An aspartate sits beside a patch of methionines and valine on the helical face of the target, an HdeA/HdeB family protein from Rhodobacterales. A 94-residue minibinder is modelled against this site. All structures and binding changes here are computed, and none is measured at the bench.

Target sequence: MLRLAVALILSGTPALADAWGDKKCDLYRAAFDDARAMLGSDGISDSFTDGNARFIASGCTEQIRICPQSAKELELADMLTVMTMSEGMASTFVPFGCL

Starting binder sequence: DKFLAFLEKNGKAFLKPFSPLLRIYRNGGEVTKDQALDFLKKVQKSFGLSDDDFNELVEVRDELFDLESKAGMPNDVVLFELTVATMDVAIRNQ

Predicted structure:
Amino acid sequence: MLRLAVALILSGTPALADAWGDKKCDLYRAAFDDARAMLGSDGISDSFTDGNARFIASGCTEQIRICPQSAKELELADMLTVMTMSEGMASTFVPFGCL
Amino acid sequence: DKFLAFLEKNGKAFLKPFSPLLRIYRNGGEVTKDQALDFLKKVQKSFGLSDDDFNELVEVRDELFDLESKAGMPNDVVLFELTVATMDVAIRNQ
């Protein structure tokens, strides 16, 4: 029975919402570090790294779009998307997009 | 974390069929029921899933797309739930 995904309750107190936002960003930063360790960082542009650093520094709230260009950047973006989804984040949480 | 361990060992093999779906989102689209089936077929081949496990995931896909059409479940939630279910099945087959 796979109908019951983890029911992370979006409890609506402002303090809990702030804490969850901070937790998501901590998890993203850790995922970024882990993905680079798993996949290597050769072929990653300064623009890709700096864009991710800006996103993290904003508390993962700045609506920037980082379009992966190289094969390594695509691989990292896809891995980060899956890693953050596995932590309960929406697939649109990550800052990756090409429009 | 079982998903992190799975991705450390199998991430490239899992991402190969998954990346086309992520490209759709990166380009502003939505994943269709047929594209989700193609993903499941590739995962079955790559991870050696039994027909029973594959059929379980097809039923999950059908339920999720029914929730999308009948209850308005967002398409990215459909993909999220299907992806997690797919990783769970792949993990238990190791």
């Amino acid at each position: 029975m796979l109908r019951l995904a983890v029911a992370l309750i979006l409890s609506g107190t402002p303090a809990l919402a702030d804490a969850w936002g901070d937790k998501k960003c901590d998890l993203y930063r850790a995922a970024f570090d882990d993905a680079r360790a798993m996949l290597g960082s050769d072929g990653i542009s300064d623009s890709f790294t700096d864009g991710n650093a800006r996103f993290i520094a904003s508390g993962c709230t700045e609506q920037i779009r980082i379009c992966p260009q190289s094969a390594k950047e695509l691989e990292l973006a896809d891995m980060l998307t899956v890693m953050t989804m596995s932590e309960g984040m929406a697939s649109t949480f990550v800052p990756f997009g090409c429009l | 974390d079982k998903f992190l361990a799975f991705l450390e060992k199998n991430g490239k093999a899992f991402l190969k069929p998954f990346s086309p779906l992520l490209r759709i989102y990166r380009n502003g689209g939505e994943v269709t029921k047929d594209q989700a089936l193609d993903f499941l077929k590739k995962v079955q081949k790559s991870f050696g899933l039994s027909d029973d496990d594959f059929n379980e995931l097809v039923e999950v896909r059908d339920e999720l797309f029914d929730l999308e059409s009948k209850a308005g479940m967002p398409n990215d939630v459909v993909l999220f739930e299907l992806t997690v279910a797919t990783m769970d099945v792949a993990i238990r087959n190791q």

That aspartate is the target's D78. In the starting design, it takes a hydrogen bond from S19 and forms a salt bridge with R26, both on binder helix 1. Binder helices 1 and 4 cover the target's neighbouring M79, V82, M83 and M85. Each mutant carries one replacement in the binder and is compared with the incumbent, the best design so far.

The short version for L22F: likely no change in predicted binding. On helix 1, the leucine rests against target D78 and T81, and the larger ring also reaches V82. Binder K12 gains a salt bridge to target E75, while binder F3 gains contact with target V82 and F18 loses it. The reshuffle brings no net benefit, so L22 stays.

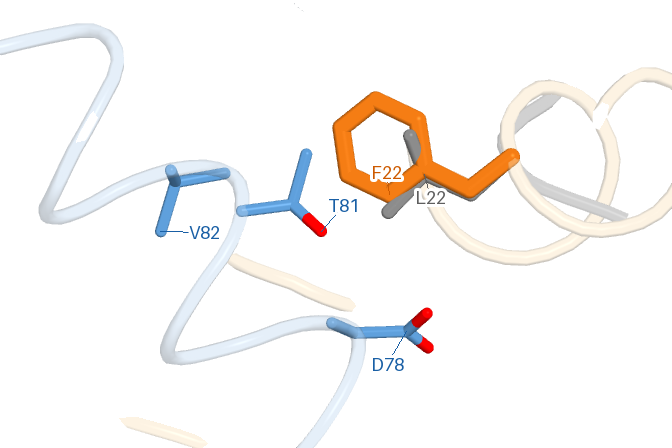
L22F with target D78, T81 and V82, showing the old side chain in gray, the new one in orange and target residues in blue. Only one of the repeated predictions is pictured each time, with dashes for its possible hydrogen bonds; the text follows the consensus of the predictions, so the two can differ.

With L4Y introduced, the predicted affinity of the binder for the target holds steady. This helix 1 leucine only grazes target D34, M38 and M83, whereas tyrosine lies against all three and hydrogen-bonds to D34. The new bond may do little more than replace bonds to water. L4 is retained.

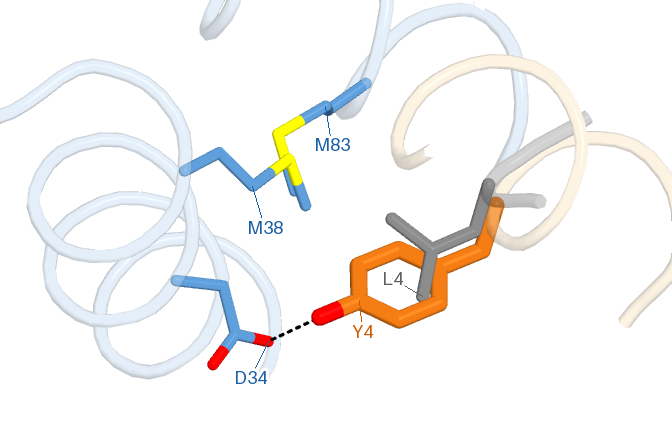
L4Y with target D34, M38 and M83.

Modelled binding after L57I remains comparable. Neither isomer makes lasting contact with the target from this helix 3 position. Binder L15 picks up target V82 without evident benefit, and the starting design is still the incumbent.

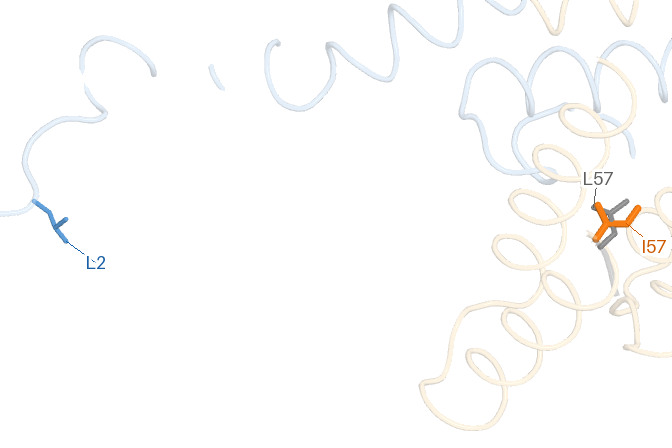
L57I with target L2.

For T83V, the short version is that computed binding is likely unchanged. Threonine on helix 4 sits against target M85, and so does valine, which has nearly the same shape with a methyl in place of the hydroxyl. The hydroxyl therefore seems dispensable, but the replacement is not adopted.

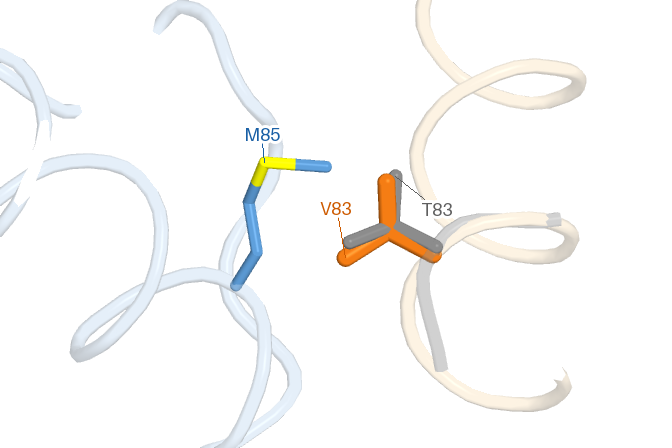
T83V with target M85.

With F14W introduced, predicted affinity falls. The helix 1 phenylalanine just brushes target V82, and the tryptophan mutant cannot be placed reliably on the target. The double ring may be too bulky, though there are no dependable contacts to check this against. F14 stays.

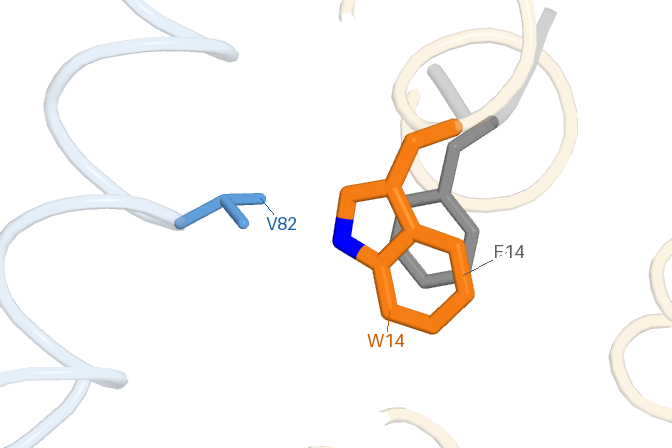
F14W with target V82.

Predicted binding after Y25Q improves greatly. Tyrosine at this helix 1 position has no steady partner on the target, but glutamine hydrogen-bonds to S91 in a target loop. Its flexible amide can donate or accept a hydrogen bond, which probably suits the serine better than a rigid ring does. Binder F14 and L15 also settle against target V82, and binder R26 bonds to the backbone of target A77, suggesting that the whole helix seats better. This mutant becomes the incumbent.

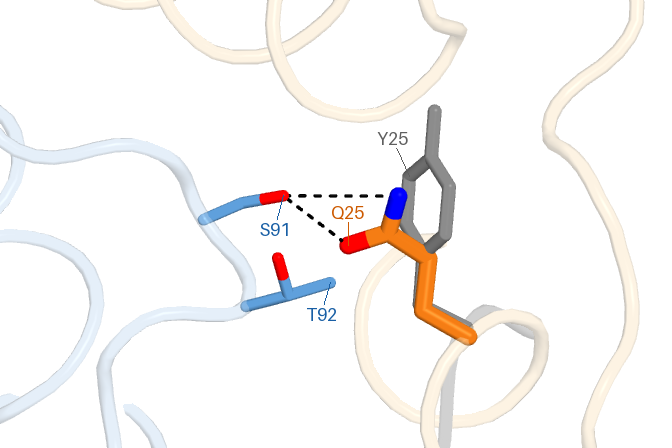
Y25Q with target S91 and T92.

The short version for R92Y: binding is expected to be worse. Neither side chain holds a target contact from this spot on helix 4, yet binder R26 loses both its hydrogen bond and its packing with target A77. The effect appears indirect, and R92 is kept.

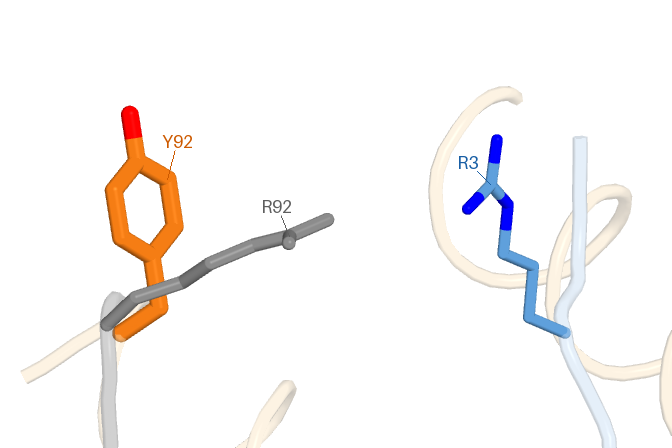
R92Y with target R3.

With L64M in place, computed affinity holds steady. Leucine and methionine are hydrophobic and similar in size, and neither engages the target consistently from helix 3. Binder M87 loses contact with target S86 at no apparent cost. The incumbent stands.

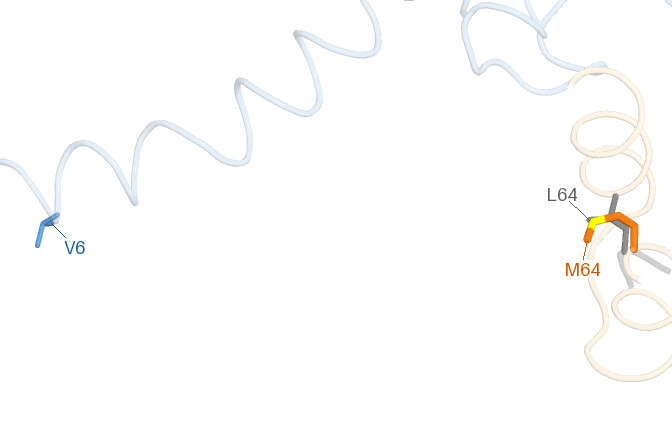
L64M with target V6.

Modelled binding of the target improves after N27Y. Asparagine on helix 1 only skims target C98 and L99, while tyrosine lies against C98, plausibly because a broad ring offers the cysteine more surface. Binder R26 also meets C98 while letting go of target A77, and binder D76 forms a backbone-to-backbone hydrogen bond with target S91. The benefit may come from this wider hold on the target's loop residues. N27Y joins Y25Q in the incumbent.

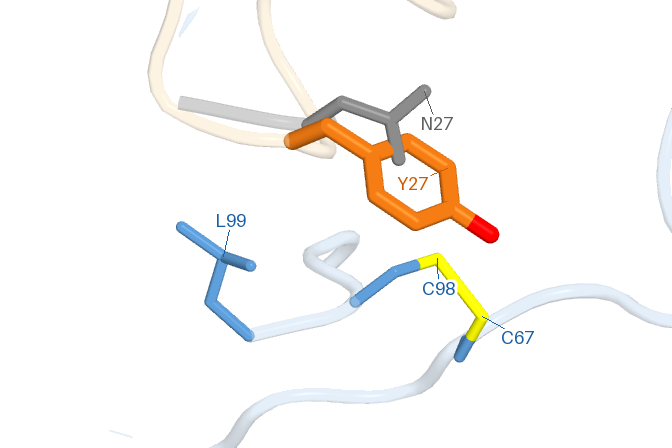
N27Y with target C67, C98 and L99.

In short, R23Q likely leaves predicted binding unchanged. Arginine on helix 1 has no regular target contact, and glutamine finds target L74. Meanwhile binder F14, R26 and D76 lose their packing against target V82, C98 and A90, respectively. Gain and losses may cancel, and R23 remains.

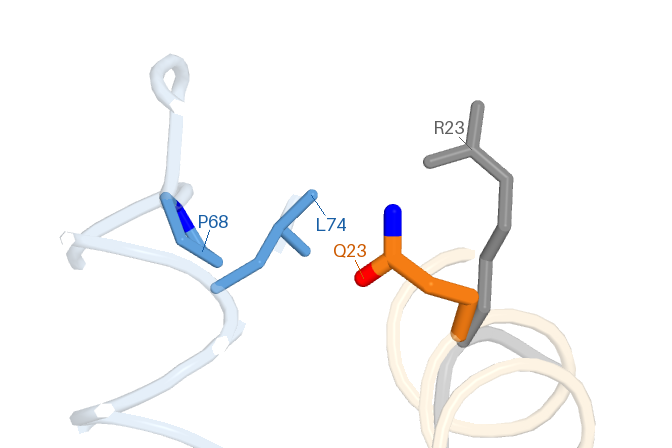
R23Q with target P68 and L74.

With T83D introduced, predicted affinity falls sharply. Threonine touches target M85, but the aspartate mutant has no trustworthy bound arrangement. Since valine is tolerated here at a similar size, the likely problem is the cost of stripping water from a charge beside the methionine. The replacement is dropped.

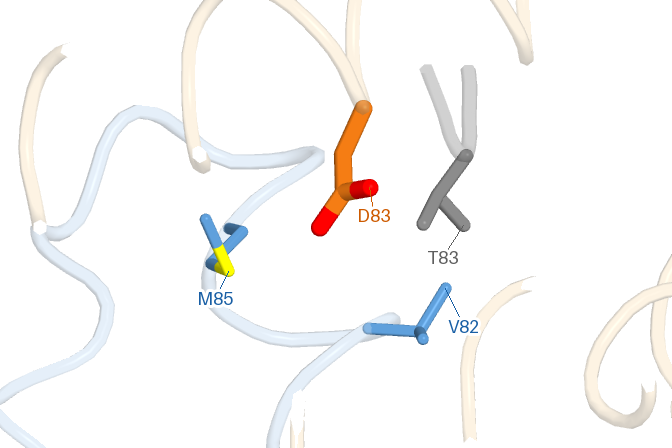
T83D with target V82 and M85.

Computed binding after F18R deteriorates severely. From helix 1, phenylalanine contacts target V82 and M85, in the middle of the hydrophobic patch. With arginine, the binder's placement becomes uncertain, presumably because these nonpolar partners cannot compensate a buried charge. The incumbent is unchanged.

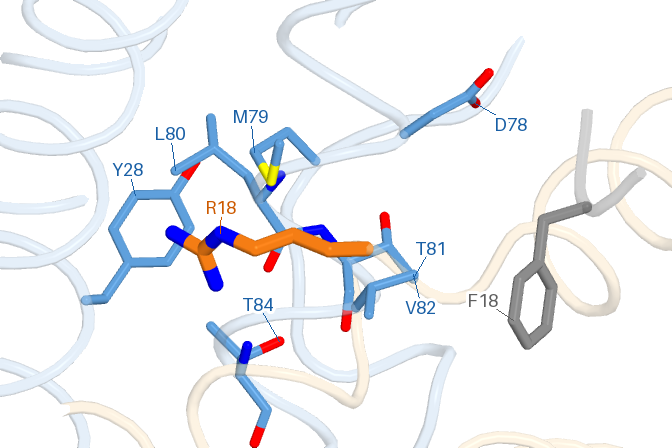
F18R overlaid on the earlier design's pose, with target residues including D78, M79, T81 and V82.

The short version for F18V: likely better predicted binding. Valine gives up the ring's packing against target V82 and M85, keeping only a light touch on V82, and binder R26 loses its packing with target C98. The contacts do not explain the gain. One possibility is that a small nonpolar side chain relieves crowding without the penalty of arginine's charge. F18V is carried forward with Y25Q+N27Y.

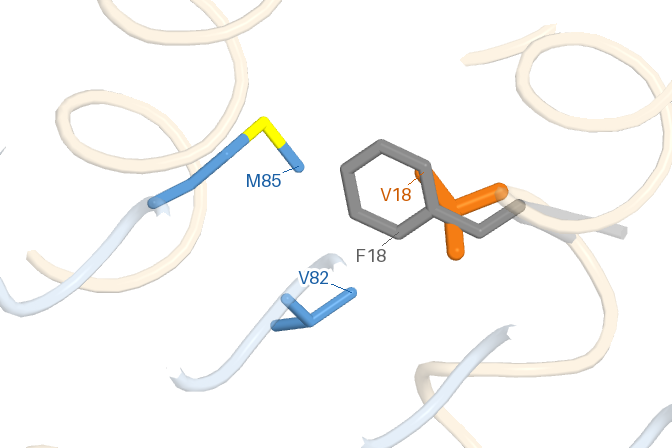
F18V with target V82 and M85.

Once T83I is introduced, modelled affinity falls. Isoleucine keeps threonine's contact with target M85, and binder V84 joins in. However, binder D76 loses its packing with target A90 and its backbone-to-backbone bond to S91, and binder L79 also parts from that serine. The extra bulk may lever helix 4 away from the target loop. T83 is kept.

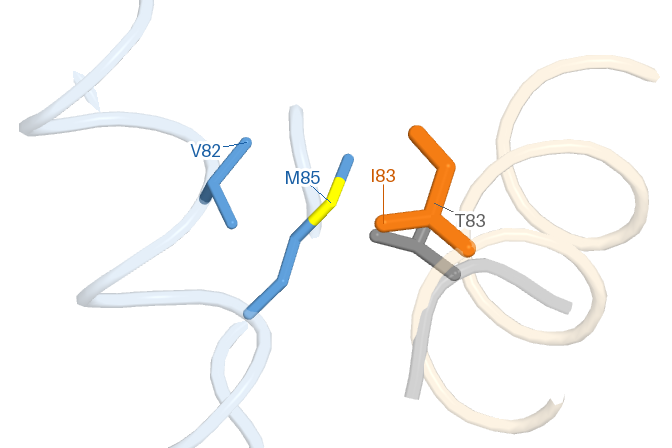
T83I with target V82 and M85.

Predicted binding after F14W, now made on F18V+Y25Q+N27Y, deteriorates. Both phenylalanine and tryptophan lie against target V82, so the contacts offer no explanation. A loss on two different backgrounds suggests that the larger ring fits this position poorly, and F14 stays.

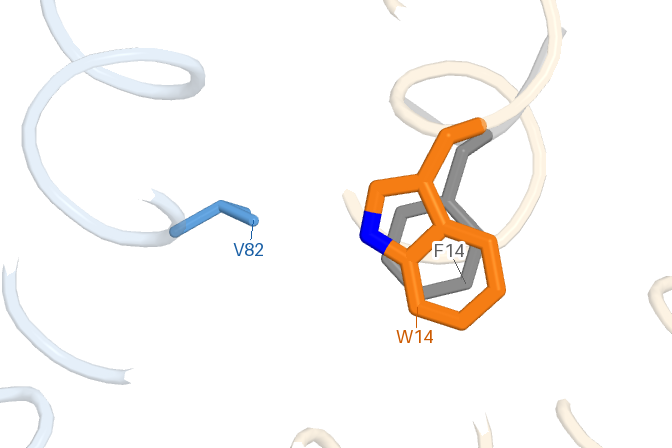
F14W with target V82.

The short version for L79K: likely much worse predicted binding. The helix 4 leucine rests against target S91, which lysine hardly reaches. Binder D76 loses its backbone hydrogen bonds to S91 and its contact with target A90. A new salt bridge from binder R23 to target D78 and packing of binder R26 against target A77 do not compensate. Leucine probably supports the fit against the loop in a way a flexible, charged chain cannot, and it is retained.

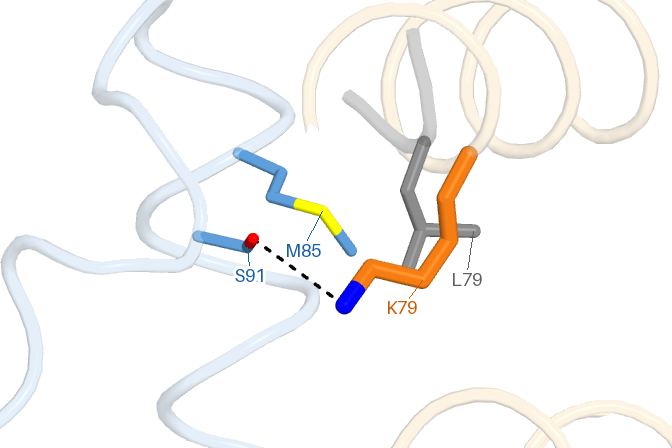
L79K with target M85 and S91.

The best design is F18V+Y25Q+N27Y. It is predicted to bind far better than the start, and its interface is modelled with confidence.

Final binder sequence: DKFLAFLEKNGKAFLKPVSPLLRIQRYGGEVTKDQALDFLKKVQKSFGLSDDDFNELVEVRDELFDLESKAGMPNDVVLFELTVATMDVAIRNQ

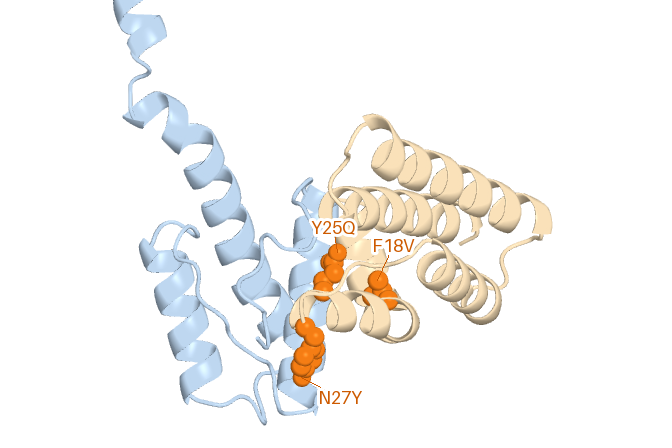
The whole final complex, with the target in pale blue, the binder in pale orange and the side chains that differ from the start as orange spheres.

The predictions favor a binder that covers the target's hydrophobic helical face and also holds the loop beyond it. On the face, binder L7, F14, L15 and M87 surround target V82, while binder F80 and T83 cover target M85. The target's D78 is met by a hydroxyl from binder S19 and a positive charge from R26.

Along the loop, the predictions favor glutamine at binder position 25 to hydrogen-bond with target S91, and tyrosine at 27 against target C98. They also favor leucine at binder position 79, near the backbone bonds between binder D76 and target S91.

At the hydrophobic centre, compact, uncharged side chains fare best among those tried: valine at binder position 18, and threonine or valine at 83. The replacements to avoid are those that put charge at binder positions 18, 79 or 83, or add bulk as isoleucine at 83 or tryptophan at 14. Extra contacts alone, as at binder positions 4, 22 and 23, bring no predicted gain in binding.